# Designing a minibinder against the ribonuclease VapC

The target is the ribonuclease VapC from Chromatiaceae.

Target sequence: MSAQRRGRQSYVSDISLIDANVILRYLLADHPELHLRSKTILDAVRTDGRRVLIPESVLAECVYVMQRIYQVPRAEIASKLAILLGFPGVTGEGLPILRQSLAIYADTNLSFVDTLIAAHAAARQQPVETFDKGLRRYLDLQLKSDV

Starting minibinder: SISDYFEEAMRLAESREDREIIERVYKSLMRAKERGEKLSESTKEGIEELLKIKRKIIARAKDPGKVERMFIQIMRFVDELEQ

Structure prediction before any mutation:
Amino acid sequence: MSAQRRGRQSYVSDISLIDANVILRYLLADHPELHLRSKTILDAVRTDGRRVLIPESVLAECVYVMQRIYQVPRAEIASKLAILLGFPGVTGEGLPILRQSLAIYADTNLSFVDTLIAAHAAARQQPVETFDKGLRRYLDLQLKSDV
Amino acid sequence: SISDYFEEAMRLAESREDREIIERVYKSLMRAKERGEKLSESTKEGIEELLKIKRKIIARAKDPGKVERMFIQIMRFVDELEQ
């Protein structure tokens, strides 16, 4: 595809949003037909310049589904999703937050949503209001580590 | 409702053996709810069997995401009983 033709056809944006089903069928490989279709999409993201954005809510759904109904260990969830986030075509200003959230998730017992809150709080250096004792305890430990 | 989700899971199951497992898990969860009891080890093992059946249902589903959302609701019900 020539650059001139590509420019005219893809004016709006070459960045697609990607939903949890595409990611899950790719990673879990539990549905043969849809796995092949998701692989076509994600192989293009990995090697062929296809660009996608993964919203926080989509990544959160992936983590919850993998953990709760596929019973994937936390470290494996974090590893597999972090590798996917490293594909060259994955884009978005939120990527550092998503990566940090997965790192926290692997090292704690926090829900993924709580790890997102913790990652945002650290990046913004802002306090968190929470009734969750586990999240409060985690945040308090981070403050003690800061000097 | 929770009974609707279990009925749908039984409808989607491909074998009589799997439908019997789904029904057994449903009955044990409803018994625990009625009696206010913690989930027994046998019930927890049944839930593991139920999640294995889910994988078989997913493998052939036209809409795996819909099946996953259904099982998420079942597991939320389980979580409520464990608390």

All structures and binding outcomes here are predictions drawn from models of the complex, not measurements.

## Design 1: E68R and R76K

Both mutations sit in the binder's helix 4. Glu68 forms a salt bridge with the target's Arg25 and a hydrogen bond with its Tyr70, while Arg76 only grazes the target's Tyr64. Following E68R and R76K, the complex is predicted to be far less stable, and the model cannot place the binder reliably. Putting a positive charge opposite Arg25 is the likelier cause, though neither mutation is tested alone. The starting design remains the reference.

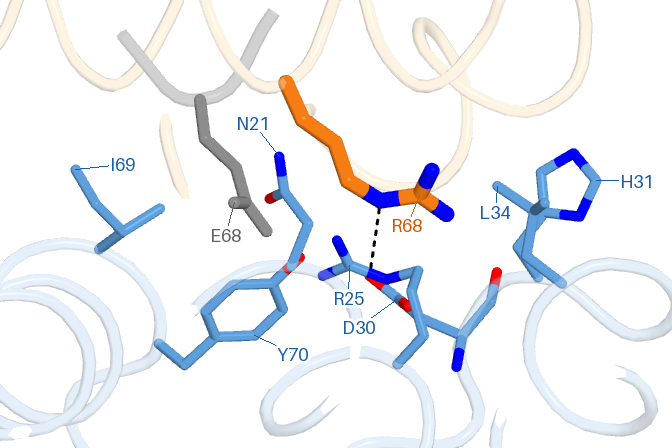
E68R, with the old side chain in gray, the new one in orange, and target residues including Arg25, Asp30 and Tyr70 in blue. In every panel, a dashed line is a polar contact in that particular model; the description keeps to bonds found in a majority of the models.

## Design 2: R55F and I58Y

In the binder's helix 3, Arg55 rests against the target's Tyr70, and Ile58 against its Asp30. The double variant is predicted to lose a great deal of affinity and is dropped. With no dependable binding position, there are no new contacts to explain the loss.

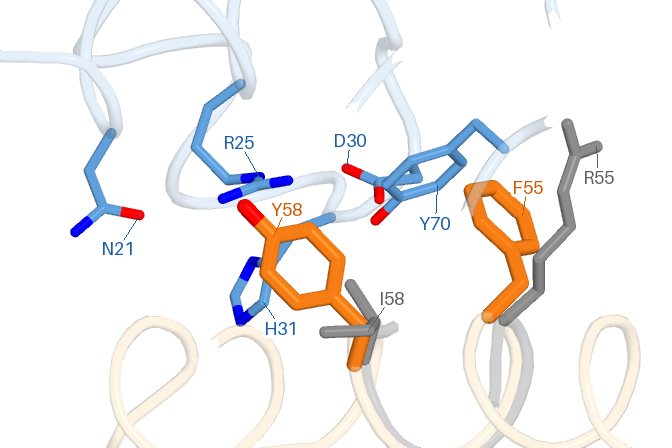
R55F and I58Y laid onto the reference's pose, with the target's Asp30, His31 and Tyr70.

## Design 3: K54L and P64W

The binder's Lys54, in helix 3, touches the target's Ile69. Pro64, in helix 4, nestles against the target's Arg25, His31 and Leu34. Together, K54L and P64W make for a far worse predicted binder. Leu54 makes no lasting contact, Trp64 reaches only His31, and the binder shifts position. The tryptophan may be too bulky for the proline's niche, though the leucine could share the blame.

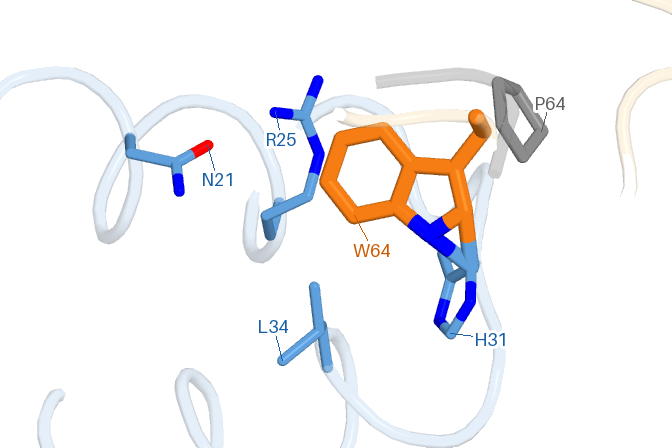
P64W, with the old binder laid onto the new pose, beside the target's Arg25, His31 and Leu34.

## Design 4: K54V

This time the binder's Lys54, lying against the target's Ile69, changes alone. The predicted hold on the target is much tighter, and this design becomes the reference.

Val54 itself only brushes Ile69, and the gains appear elsewhere. The binder's Arg55 now hydrogen-bonds to the backbone of Ile69, while its Arg76 and Asp79 form hydrogen bonds with the target's Tyr64. Removing the long, charged lysine may let both helices settle more favorably.

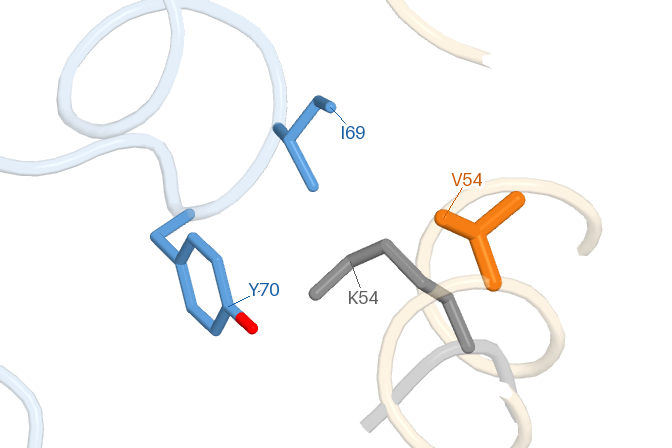
K54V beside the target's Ile69 and Tyr70.

## Design 5: D63Y

Asp63, in the binder's loop between helices 3 and 4, lightly touches the target's Asn21. Following D63Y, the modelled complex is about equally stable. The tyrosine finds no lasting partner, which suggests this position contributes little. Design 4 remains the reference.

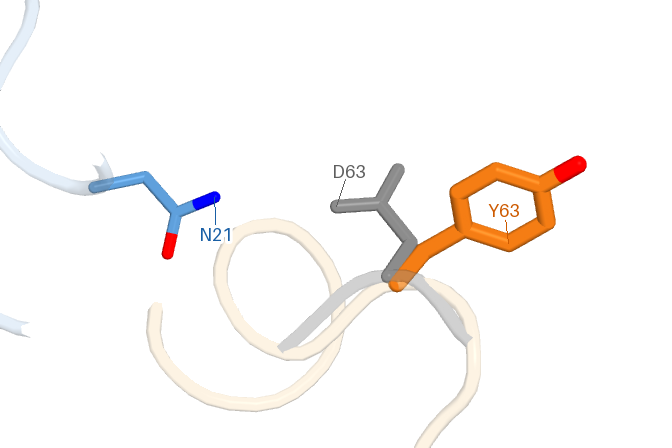
D63Y near the target's Asn21.

## Design 6: P64L and E82D

The binder's Pro64 sits against the target's Arg25, His31 and Leu34, and Glu82, at the far end of helix 4, forms a salt bridge with the target's Arg68. This variant loses predicted affinity. Leu64 trades His31 for Asn21, and Asp82 loses the bridge, presumably because it is too short. Either change could be responsible.

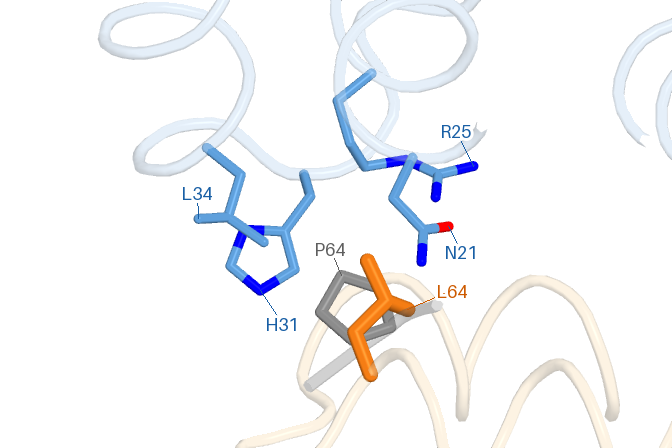
P64L among the target's Asn21, Arg25, His31 and Leu34.

## Design 7: A61D and V78K

The binder's loop residue Ala61 makes a backbone hydrogen bond with the target's His31, and Val78 in helix 4 skims the target's Arg68. The pair makes for a worse binder in the prediction. Asp61 preserves the backbone bond, but Lys78 brings a positive charge close to Arg68. The binder also loses Glu82's salt bridge to Arg68 and its hydrogen bonds to the target's Tyr64. Repulsion is a plausible cause, although the mutations are not separated.

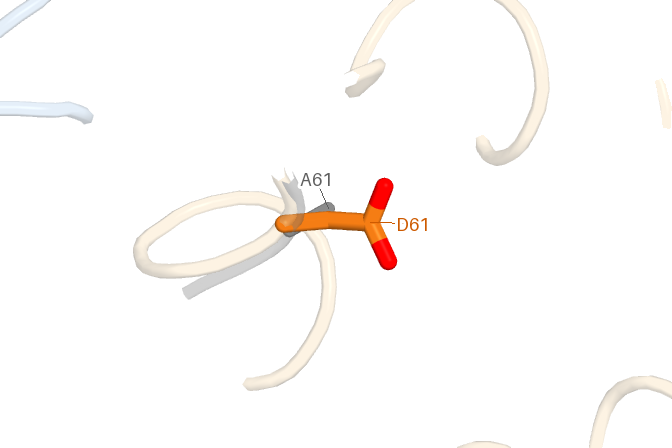
A61D, with no target residue close enough to be drawn.

## Design 8: E48N

Glu48, in the binder's helix 3, hydrogen-bonds to the target's Gln71. With asparagine here, the computed grip is about the same. Asn48 makes the bond too, so a neutral polar group seems to serve as well as a charged one. The reference is unchanged.

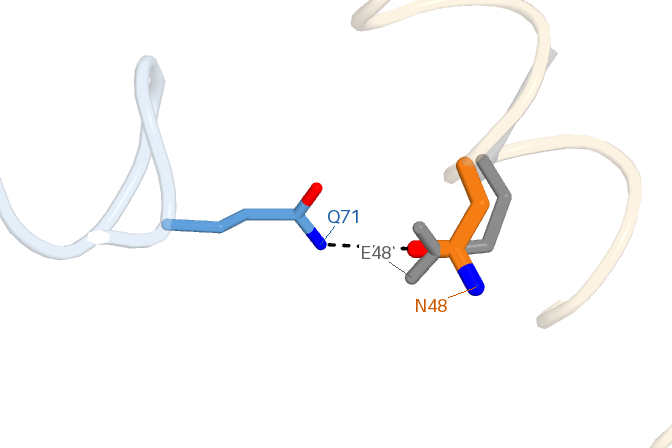
E48N beside the target's Gln71.

## Design 9: R55Y

The binder's Arg55 hydrogen-bonds to the backbone of the target's Ile69 and lies along both Ile69 and Tyr70. Following R55Y, the complex is predicted to be less stable. Tyr55 keeps the backbone bond and adds one to the target's Gln71, but it loses touch with Tyr70, and the binder's Glu48 lets go of Gln71. A rigid ring probably follows this surface less well than a flexible arginine.

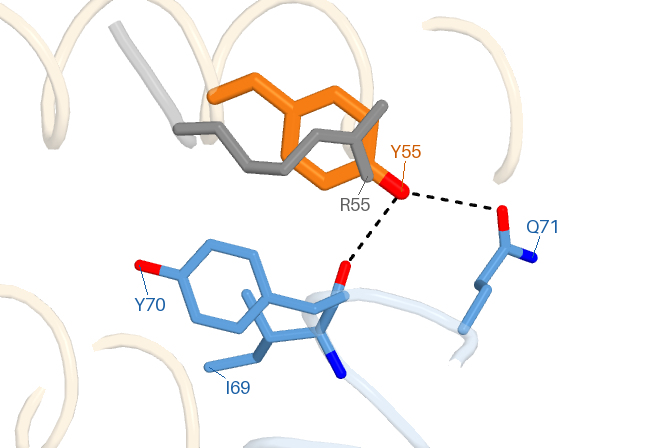
R55Y with the target's Ile69, Tyr70 and Gln71.

## Design 10: R60M

Arg60, at the end of the binder's helix 3, has no persistent contact with the target. The R60M variant roughly keeps its predicted affinity. Methionine does not engage the target either, and the mutation is not carried forward.

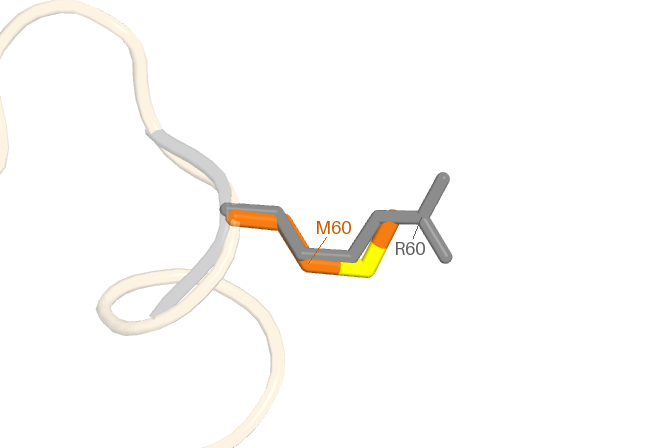
R60M, with no target residue near enough to be drawn.

## Design 11: R76S

The binder's Arg76 leans on the target's Tyr64 and shares a backbone hydrogen bond with it. R76S makes for an essentially unchanged binder in the model. Serine only grazes Tyr64, so the arginine's contacts appear dispensable. Design 4 stays the reference.

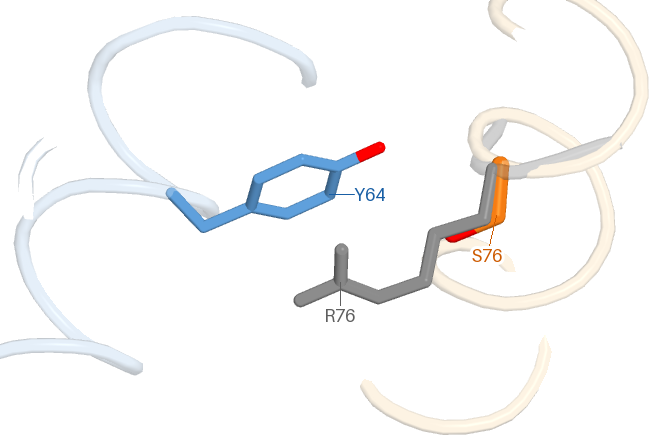
R76S next to the target's Tyr64.

## Design 12: E68F and R69Y

These neighbors in the binder's helix 4 both form salt bridges, Glu68 with the target's Arg25 and Arg69 with its Glu61. With both replaced, the predicted hold is far looser. Phe68 touches the target's Leu24, Arg25, Val65 and Tyr70, while Tyr69 has no stable contact. The added hydrophobic packing apparently cannot make up for the lost charge pairs.

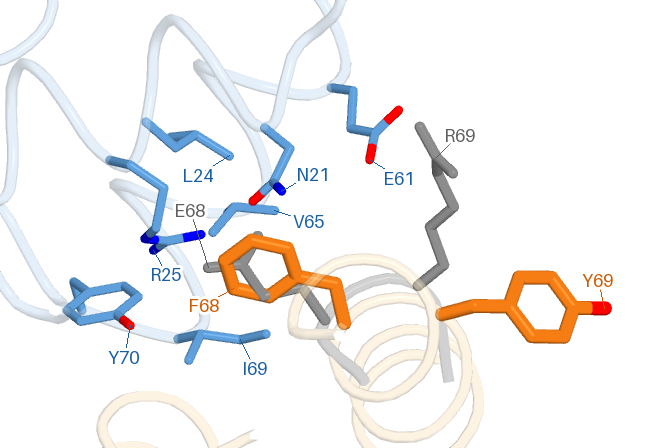
E68F and R69Y facing the target's Leu24, Arg25, Glu61, Val65 and Tyr70.

## Design 13: P64Y

Here the binder's Pro64, tucked against the target's Arg25, His31 and Leu34, is the only residue changed. Following P64Y, the computed complex is less stable. Tyr64 on the binder touches the target's Asn21 and Leu34 but leaves Arg25 and His31. Together with the tryptophan and leucine designs, this suggests there is little room for a large side chain.

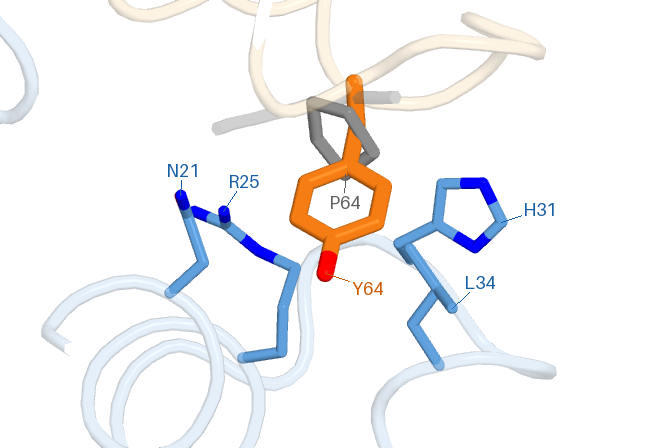
P64Y among the target's Asn21, Arg25, His31 and Leu34.

## Design 14: R55V

Valine replaces the binder's Arg55, which spans the target's Ile69 and Tyr70 and bonds to the Ile69 backbone. The variant is predicted to lose much of its affinity. Val55 touches only Tyr70, and its side chain cannot form a hydrogen bond. Tyrosine kept the bond and cost less, so both reach and hydrogen bonding seem to matter here.

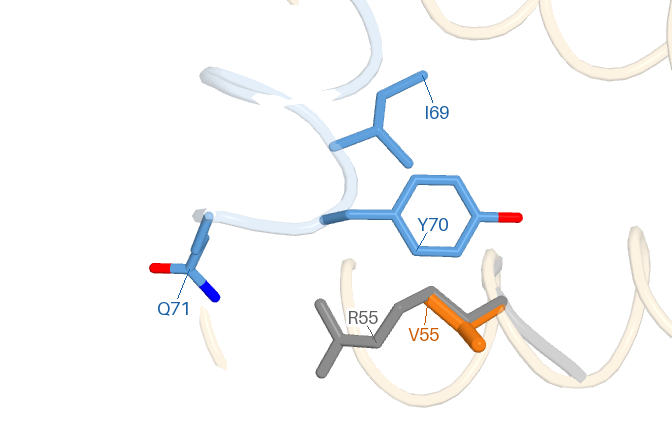
R55V with the target's Ile69, Tyr70 and Gln71.

## Design 15: P64A and R76Y

The binder's Pro64 contacts the target's Arg25, His31 and Leu34, and its Arg76 contacts the target's Tyr64. Against VapC, P64A and R76Y make for a better predicted binder, which becomes the reference.

Ala64 sits lightly in the proline's niche. Tyr76 lies against the target's Tyr64, which the binder's Met75 now touches too, and the binder's Glu68 is no longer near the target's like-charged Asp30. A smaller residue at one end of the helix and aromatic packing further along may both help, but their effects cannot be told apart.

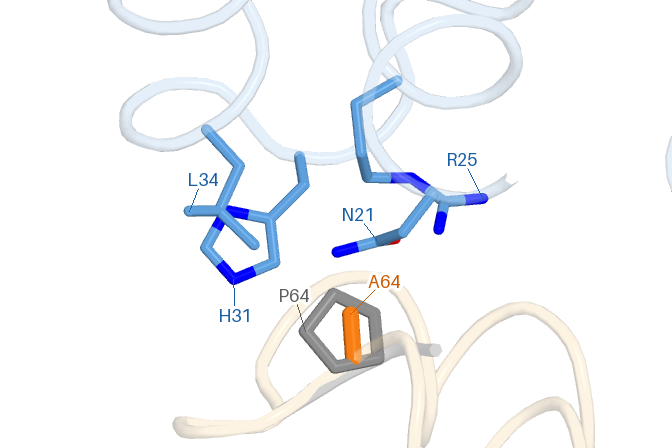
P64A near the target's Asn21, Arg25, His31 and Leu34.

## Design 16: E68F and M75R

The binder's Glu68 pairs with the target's Arg25, and Met75 rests on the target's Tyr64 and Arg68. After both mutations, the modelled grip is much looser. Phe68 touches the target's Asn21, Leu24, Glu61 and Val65 but cannot form the salt bridge. Arg75 keeps the methionine's contacts while adding a positive charge beside Arg68. Both changes plausibly hurt.

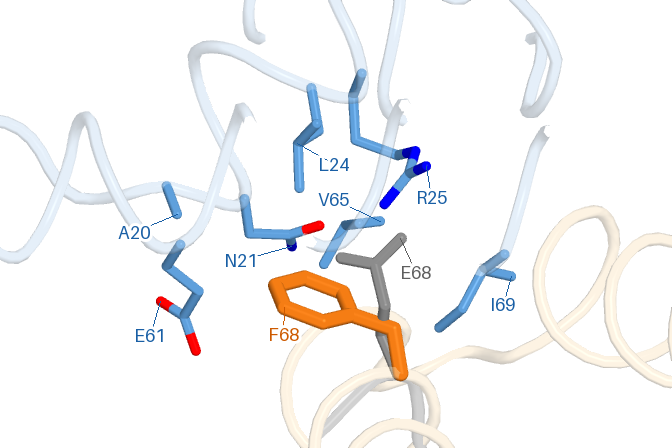
E68F among target residues including Asn21, Leu24, Arg25, Glu61 and Val65.

## Design 17: L51K

Leu51, in the binder's helix 3, sits against the target's Gln71. Following L51K, the complex is predicted to be less stable. Lys51 gives up that contact and hydrogen-bonds to the backbone of the target's Arg68, close to its positive charge. Repulsion and lost packing likely outweigh the new bond.

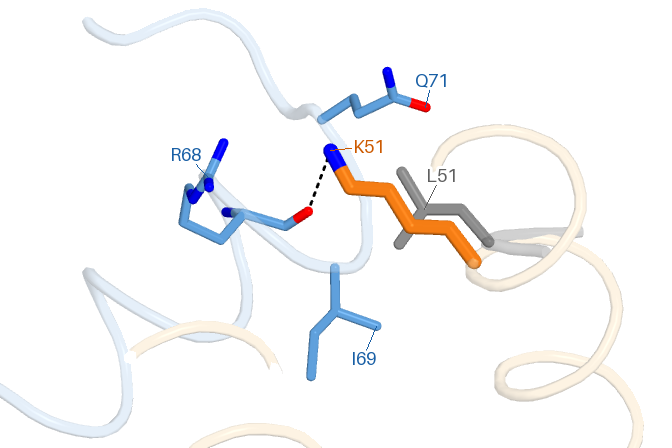
L51K near the target's Arg68, Ile69 and Gln71.

## What VapC wants from a binder

The best overall is Design 15, which carries K54V, P64A and R76Y. It has a confidently modelled interface and is predicted to bind far better than the starting design.

Final sequence: SISDYFEEAMRLAESREDREIIERVYKSLMRAKERGEKLSESTKEGIEELLKIVRKIIARAKDAGKVERMFIQIMYFVDELEQ

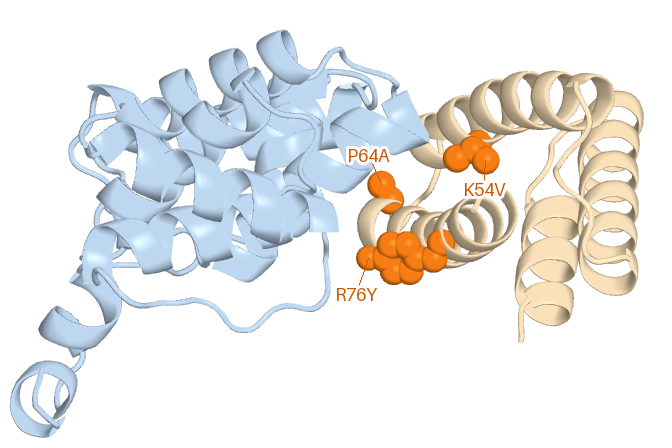
The final complex, with the target in pale blue, the binder in pale orange, and side chains that differ from the start as orange spheres.

The predictions favor a helix 4 whose charges complement the target's. The binder's Glu68 pairs with Arg25, its Arg69 with Glu61, and its Asp79 and Glu82 with Arg68. Every design that replaces Glu68, Arg69 or Glu82 fares worse, though always alongside a second mutation. Between these charges, the binder's Ile72, Met75 and Tyr76 cover the target's Tyr64, although serine is tolerated at position 76.

On helix 3, the models favor a long hydrogen-bond donor, Arg55, reaching the backbone of the target's Ile69. They also prefer valine to lysine at position 54, the clearest gain from a single mutation. The binder's Leu51 and a polar residue at 48 meet the target's Gln71, while the backbone at loop position 61 bonds to its His31. Binder positions 60 and 63 appear to matter little.

The predictions argue against anything bulky at binder position 64, where alanine or proline fits. They also disfavor positive charge near the target's Arg25 or Arg68, and trading salt bridges for aromatic rings.